# Mutating an antibody Fv against a Paenibacillus LytTR-type domain

A loop lysine, met by three acidic side chains of the starting antibody, marks this site on an HTH LytTR-type domain-containing protein from Paenibacillus. All structures and binding effects here are computed predictions, not measurements.

Target: MDIPVVDLKTGTPKVIQSKHVIFFESKEGDTIIHTRTAEYRPAYALRDFAPILLPEGFETLEKSNLTNMTEVMDYDSSSKKAFFDKSRKGKHVNVSRRNKEKLEGI

Starting Fv: VH: EVQLVQSGAEVKKPGESLKISCKGSGYTFTDYFIGWVRQMPGKGLEWMGIIDFSDSETRYSPSFQGQVTISADKSITTAYLQWSSLKASDTAMYYCARLSNTLSFAYWGQGTLVTVSS VL: DIVMTQTPLSSPVTLGQPASISCRSSQSLLSIINVDMLSWLQQRPGQPPRLLIYDASKRASGVPDRFSGSGAGTDFTLKISRVEAEDVGVYYCMQNLVGTYTFGGGTKVEIK

Predicted starting complex, target first:
Amino acid sequence: MDIPVVDLKTGTPKVIQSKHVIFFESKEGDTIIHTRTAEYRPAYALRDFAPILLPEGFETLEKSNLTNMTEVMDYDSSSKKAFFDKSRKGKHVNVSRRNKEKLEGI
Amino acid sequence: EVQLVQSGAEVKKPGESLKISCKGSGYTFTDYFIGWVRQMPGKGLEWMGIIDFSDSETRYSPSFQGQVTISADKSITTAYLQWSSLKASDTAMYYCARLSNTLSFAYWGQGTLVTVSS
Amino acid sequence: DIVMTQTPLSSPVTLGQPASISCRSSQSLLSIINVDMLSWLQQRPGQPPRLLIYDASKRASGVPDRFSGSGAGTDFTLKISRVEAEDVGVYYCMQNLVGTYTFGGGTKVEIK
């Protein structure tokens, strides 16, 4: 789906596509959308995206994120973090104990 | 608890250089911009520019482009505002402020009073 | 450049009574995310500015609910439902559309 956003780096509006999103998070009470290279603020709250994006392969891995499971590349069970690269130095999300089963086969 | 602590008041003469500082704490510094805002005596607020701590990229208000230098030192989580040659018209209060995730100035330093007189 | 115009310049108010401050922009502040990119700041005497309202109507953390923002496009209003002594100060609107920032000239609220 197309998602209207404001680019947090430039402060300028743009439209992004949900397939390029790697995760959503809640930070300081605000929803932040992440692609591999950028961060955006959307019009909508995290809870408004979840029912629309679950059929596209997004999952809640802990209460403050919505993660594109097709973009997850590695899981570190010791830190309980899912990564979107193999280096474990890039963007990541926390995985709660109840959700760790969603990472099986990664 | 996001905090911005600015350097102390300055009394200078025209033609002198000056560098004032803004030290941030209580947040991930590379995630946010610091902006500088001028308030001339008895006047309103004027945006001067912002700096991204992640890469030190700056964006200036057209009114301040070439008039000041904004910089950062990530190792000590500090932003700077700098003049190479002060003018009497630079007499003002200078605030630093951090952007929020909604691109509003949500967190403010206490201000640095700069007085330039002969 | 976006010009921000505030009225009135001064608003003397009886304690406990409402106050209303207007801000007008030279162009629409409605972004493609369907949000009006307007903030309200309070500056108490001798203090730094404080964010009160963002996105035209959303209260910042710790701001009392007697402060409310309304309006859209080019016309915006800050209301204080019951003015308290601590509300004395200067109030500024600010646009944050397209990565630039412009403040209004300020409105002084004082107790008469």

Numbering runs sequentially along each chain, and antibody residues are labeled heavy or light. Each round mutates the current lead, initially the starting Fv, and is judged against it.

## Round 1: heavy F33W

Heavy F33 in CDR-H1 rests against target K9. Heavy F33W yields a much looser predicted binder and is dropped. No reliable pose emerges; the larger ring may crowd the lysine's loop.

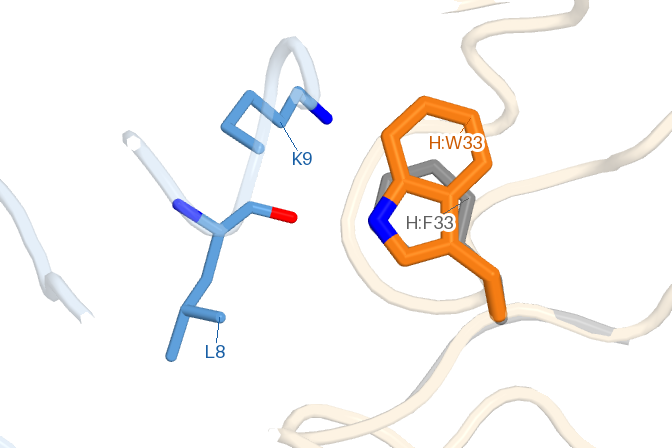
Heavy F33W beside target L8 and K9, with the old side chain gray, the new one orange and target residues blue. These views use one predicted model apiece and draw its polar contacts as dashes; the text goes by what most predictions agree on, which may be fewer bonds.

## Round 2: light G99E

Light G99 in CDR-L3 shares a backbone hydrogen bond with target G11. Modeling suggests that light G99E greatly loosens binding, so glycine stays. Such a close backbone approach may leave no room for glutamate.

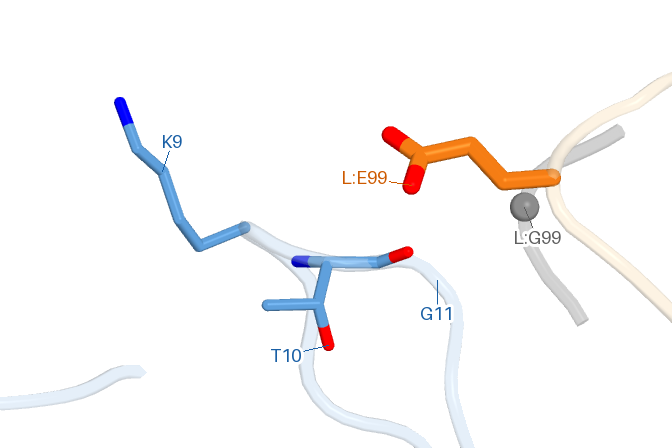
Light G99E beside target K9, T10 and G11.

## Round 3: light M37E

Light M37 in CDR-L1 grazes target R41. The computed call on light M37E is strongly unfavorable, and the current lead stands. An acid could pair with arginine, but burying its charge may cost more than pairing returns.

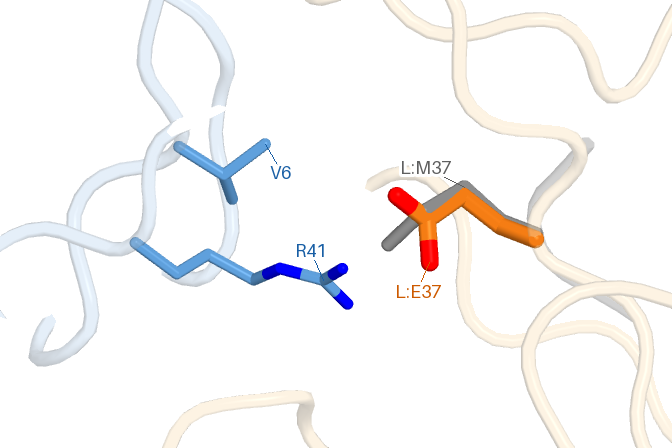
Light M37E near target V6 and R41.

## Round 4: heavy D31Y + heavy N101S

Heavy D31 in CDR-H1 forms a salt bridge with target K27. Heavy N101 in CDR-H3 hydrogen-bonds to that lysine's backbone and lies against target D30 and I32. The variant is predicted to bind far worse and is discarded. Tyrosine removes the charge and serine shortens the reach, so either could be responsible.

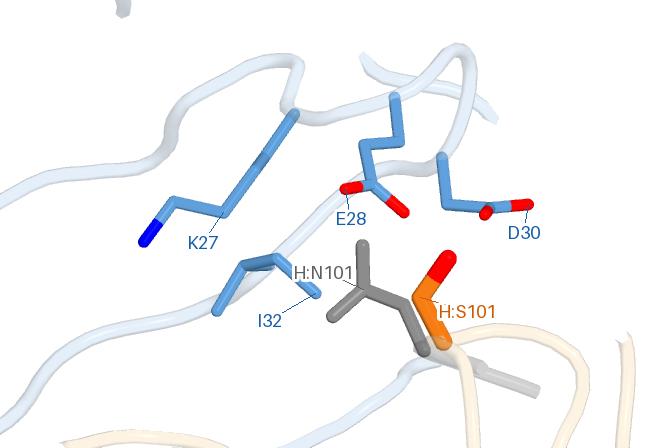
Heavy N101S among target K27, E28, D30 and I32.

## Round 5: light I33E + light V98E

Light I33 in CDR-L1 covers target P4, V5, V6 and A43, while light V98 in CDR-L3 brushes target G11 and T12. This pair falls far short of the current lead in predicted binding and is set aside. Placing a charge on the hydrophobic patch is a plausible cause.

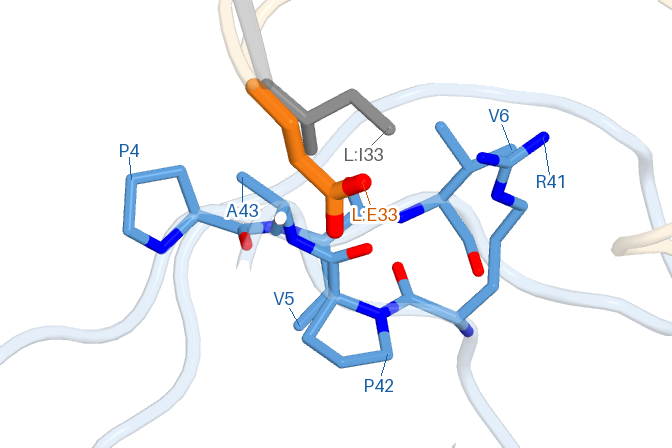
Light I33E beside target P4, V5, V6 and A43.

## Round 6: heavy F33W + heavy R59S

Heavy F33 leans on target K9, whose backbone accepts a hydrogen bond from heavy R59 in CDR-H2. Together the mutations yield a much weaker predicted binder and are not kept. The tryptophan fares badly alone, so the serine's share is unclear.

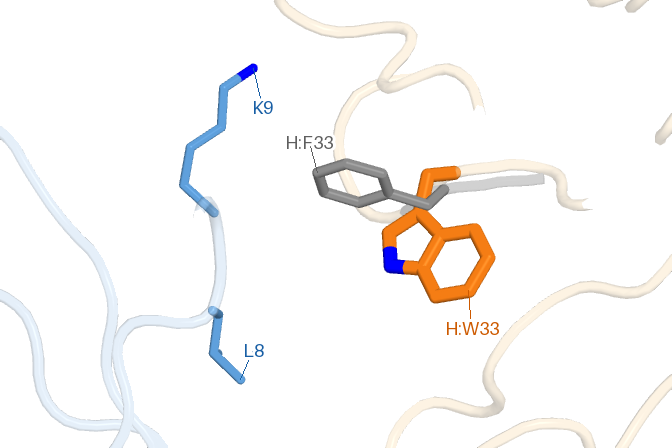
Heavy F33W next to target L8 and K9.

## Round 7: light V35K

Light V35 in CDR-L1 only just reaches target R41. The model suggests that light V35K sharply loosens binding, so valine remains. There is no trustworthy pose to inspect, though repulsion from the arginine may contribute.

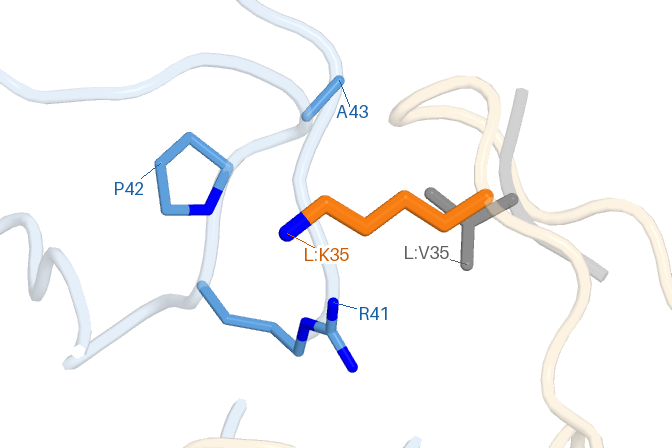
Light V35K near target R41, P42 and A43.

## Round 8: heavy Y32N + heavy N101W

Heavy Y32 in CDR-H1 skims target K27 and E28, and heavy N101 contacts target K27, D30 and I32. The prediction is strongly unfavorable, and neither mutation stays. Tryptophan may be too bulky here, although losing the tyrosine ring could also matter.

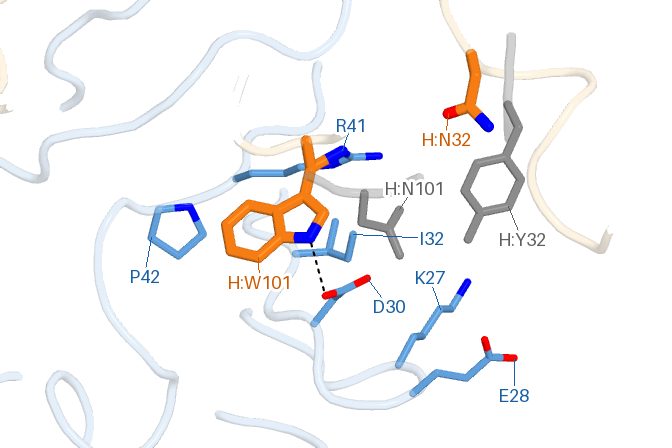
Heavy Y32N + heavy N101W around target K27, E28, D30 and I32.

## Round 9: heavy F33N + light V98D

Heavy F33 rests against target K9, and light V98 brushes target G11 and T12. The variant is predicted to bind better and becomes the current lead.

Heavy N33 now hydrogen-bonds to the backbone of target K9, and light D98 pairs backbone to backbone with target G11. Heavy Y32 also settles against target K27 and E28. A loop often leaves peptide groups free for hydrogen bonding, and satisfying them probably helps, but neither mutation can be credited alone.

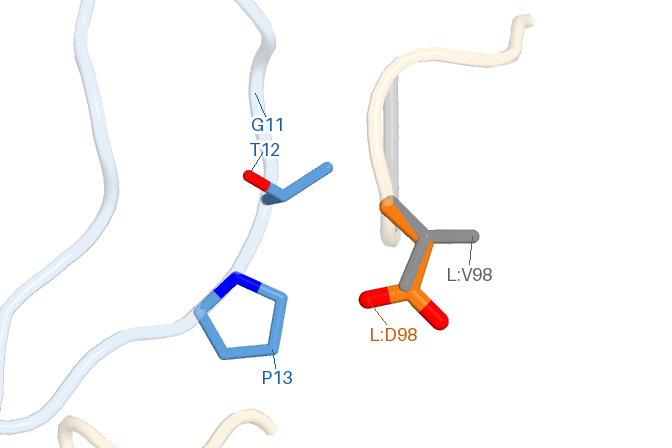
Light V98D beside target G11, T12 and P13.

## Round 10: heavy R98Y + light V35I

Heavy R98 in CDR-H3 forms a salt bridge with target E28, while light V35 grazes target R41. The pair yields a far looser binder in the model and is dropped. Losing the bridge seems the likelier cause, though isoleucine's extra bulk is not tested separately.

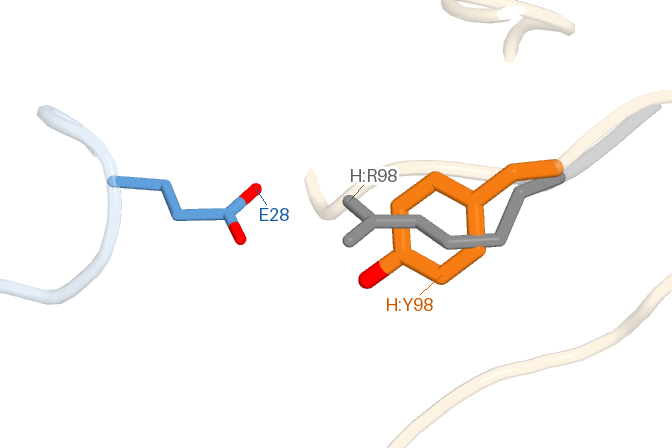
Heavy R98Y near target E28.

## Round 11: heavy D31L

Heavy D31 pairs its charge with target K27. Modeling suggests that heavy D31L greatly weakens binding, so aspartate stays. Leucine is similar in shape but nonpolar, which points to the salt bridge as important.

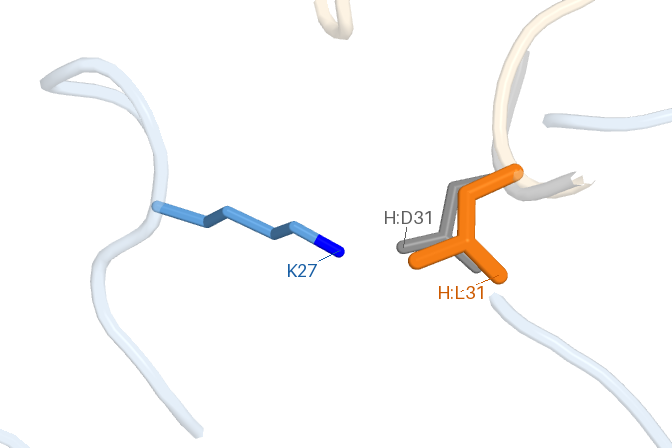
Heavy D31L near target K27.

## Round 12: heavy D52E + heavy F53P

In CDR-H2, heavy D52 lies against target K9 and forms a salt bridge with it, while heavy F53 has no lasting target contact. The computed call is favorable, and both mutations join the current lead.

Heavy E52 still touches target K9 but lacks the bridge, and heavy P53 makes no steady contact. Elsewhere, light K58 no longer sits close to the like charge of target R41. Reduced repulsion or a loop stiffened by proline may help, but the local contacts do not explain the gain.

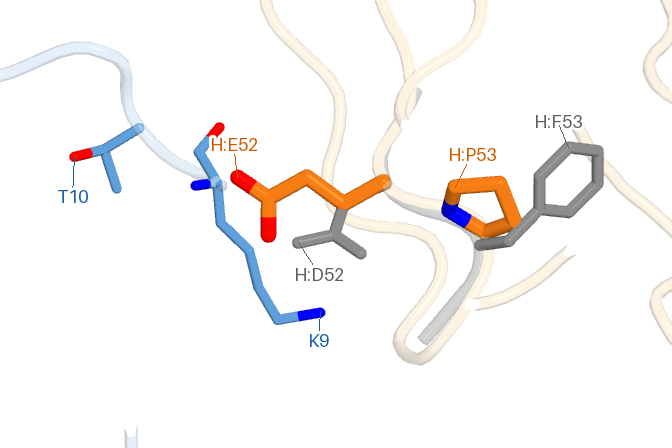
Heavy D52E + heavy F53P beside target K9 and T10.

## Round 13: heavy Y32H + light I33T

Heavy Y32 lies against target K27 and E28, and light I33 now spans target P4, V5, V6, R41, P42 and A43. The variant is expected to bind far worse and is discarded. Both replacements are smaller and more polar, and probably cover these surfaces poorly.

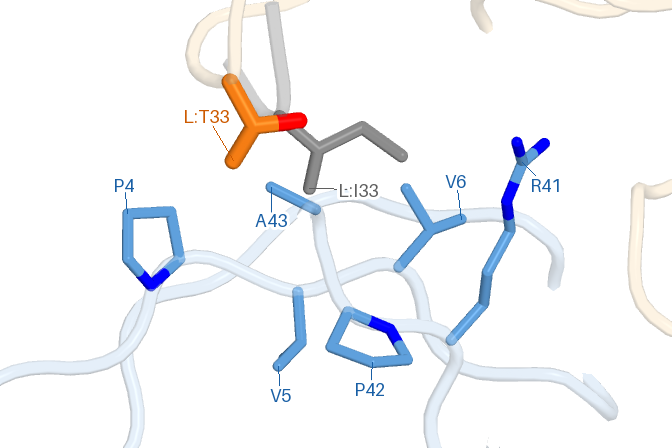
Light I33T among target P4, V5, V6, R41, P42 and A43.

## Round 14: heavy R59S + light V35D

Heavy R59 hydrogen-bonds to the backbone of target K9 and rests on target T10, while light V35 skims target R41. This variant trails the current lead badly in predicted binding and is not kept.

Light D35 gains a salt bridge with target R41, but light K58 again approaches that arginine. Heavy S59 loses its hold on the target, and light I32 and I33 slip off target K14 and P4, respectively. These costs apparently outweigh the new bridge.

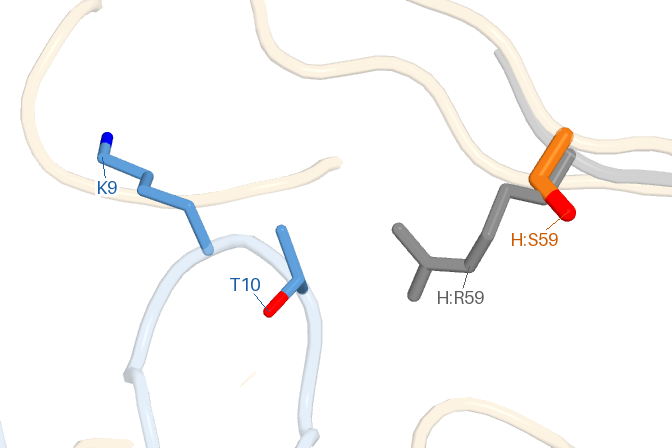
Heavy R59S beside target K9 and T10.

## Round 15: heavy Y32S + heavy R98Y

Heavy Y32 covers target K27 and E28, and heavy R98 balances that glutamate's charge. Mutating both yields a much looser predicted binder, so the current lead stands. Heavy R98Y also features in round 10, which implicates the lost bridge without isolating it.

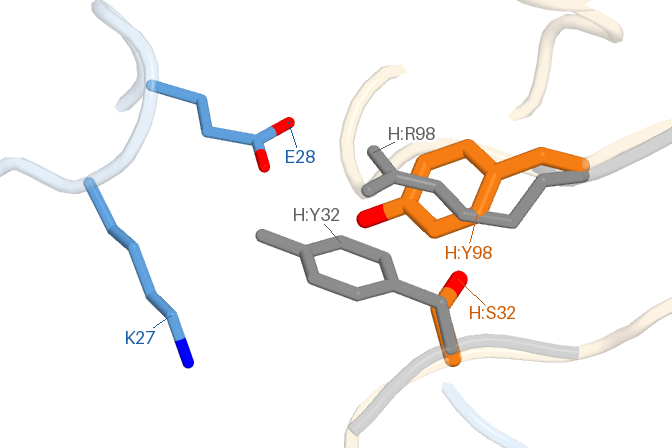
Heavy Y32S + heavy R98Y near target K27 and E28.

## Round 16: light I33F

Light I33 sits between target P4 to V6 and target R41 to A43. The model suggests that light I33F greatly loosens binding, and isoleucine is retained. No dependable pose emerges, but since phenylalanine is also hydrophobic, size and shape probably matter too.

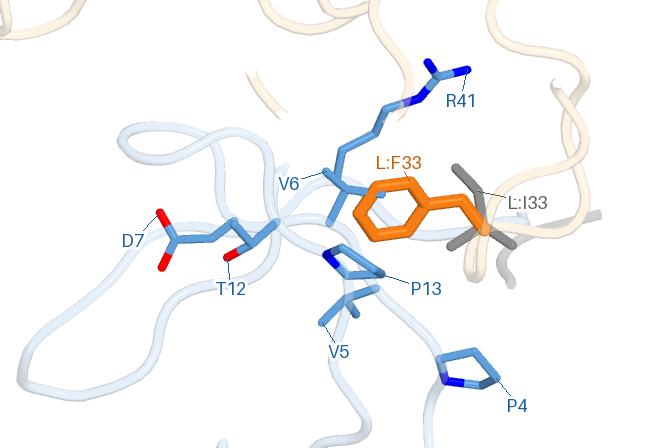
Light I33F among target P4, V5, V6, P13 and R41.

## Round 17: heavy L103T

Heavy L103 in CDR-H3 nestles against target V6 and L8. The prediction for heavy L103T is unfavorable, so leucine stays.

Threonine keeps both contacts and hydrogen-bonds to target R41. Heavy N101 gains a hydrogen bond to target D30, and light S31 and I33 reach target P13. However, heavy R59 releases target K9 and T10, and heavy T102 no longer rests on target R41. These losses, with thinner hydrophobic cover, may outweigh the additions.

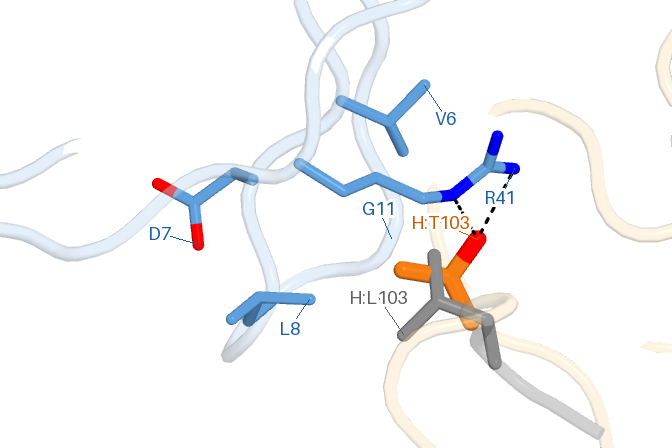
Heavy L103T beside target V6, L8 and R41.

## Round 18: heavy E52Y

Heavy E52 touches target K9 without a salt bridge. The heavy E52Y variant is predicted to bind better and becomes the current lead.

Tyrosine keeps that contact and adds a hydrogen bond to target E39. Heavy N33 gains one to the backbone of target L8, heavy D55 regains its bridge to target K9, and heavy E57 closes against the same lysine. Light I32 and I33 lose touch with target K14 and P4, respectively. The ring likely cradles the lysine while neighboring acids handle its charge.

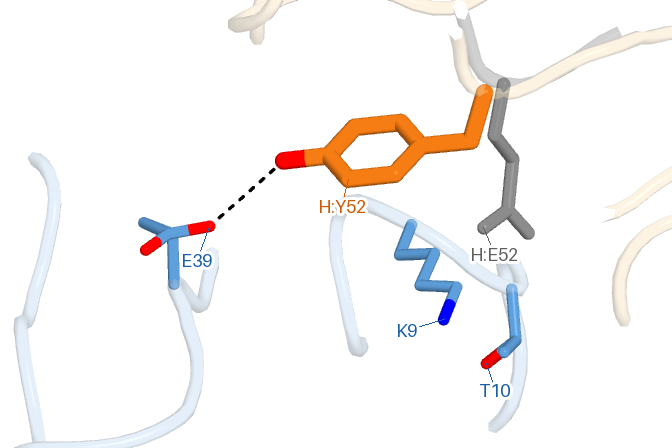
Heavy E52Y beside target K9, T10 and E39.

## The final design

The best design overall carries heavy F33N + heavy D52Y + heavy F53P + light V98D. It is predicted to bind far better than the start, with a confidently modeled interface.

Final Fv: VH: EVQLVQSGAEVKKPGESLKISCKGSGYTFTDYNIGWVRQMPGKGLEWMGIIYPSDSETRYSPSFQGQVTISADKSITTAYLQWSSLKASDTAMYYCARLSNTLSFAYWGQGTLVTVSS VL: DIVMTQTPLSSPVTLGQPASISCRSSQSLLSIINVDMLSWLQQRPGQPPRLLIYDASKRASGVPDRFSGSGAGTDFTLKISRVEAEDVGVYYCMQNLDGTYTFGGGTKVEIK

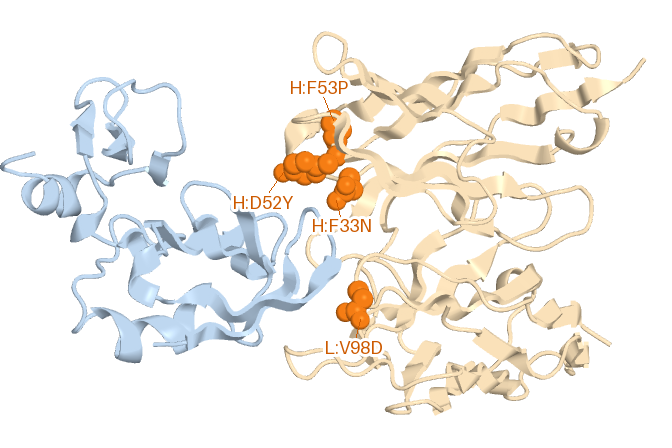
The whole final complex, with the target pale blue, the binder pale orange and side chains that differ from the start as orange spheres.

## What this target wants

Around target K9, the predictions favor a mixed pocket: tyrosine at heavy 52, acids at heavy 55 and 57, and backbone hydrogen bonds from heavy N33 and R59. Light D98 and G99 hold target G11 through their backbones. Heavy N33, heavy P53 and light D98 are supported only as members of paired mutations.

Elsewhere, the predictions favor opposite charges, with heavy D31 facing target K27, heavy R98 facing target E28 and light D55 facing target R41. They also favor keeping the ring of heavy Y32 and the amide of heavy N101 beside target K27. The hydrophobic surface around target V6 suits branched aliphatic side chains, namely light I33 and heavy L103.

Single mutations argue against bulky rings such as tryptophan at heavy 33 or phenylalanine at light 33, and against leucine at heavy 31 or threonine at heavy 103. The predictions also disfavor lysine at light 35 and glutamate at light 37 or 99. A nearby opposite charge is not enough to justify adding a charged side chain.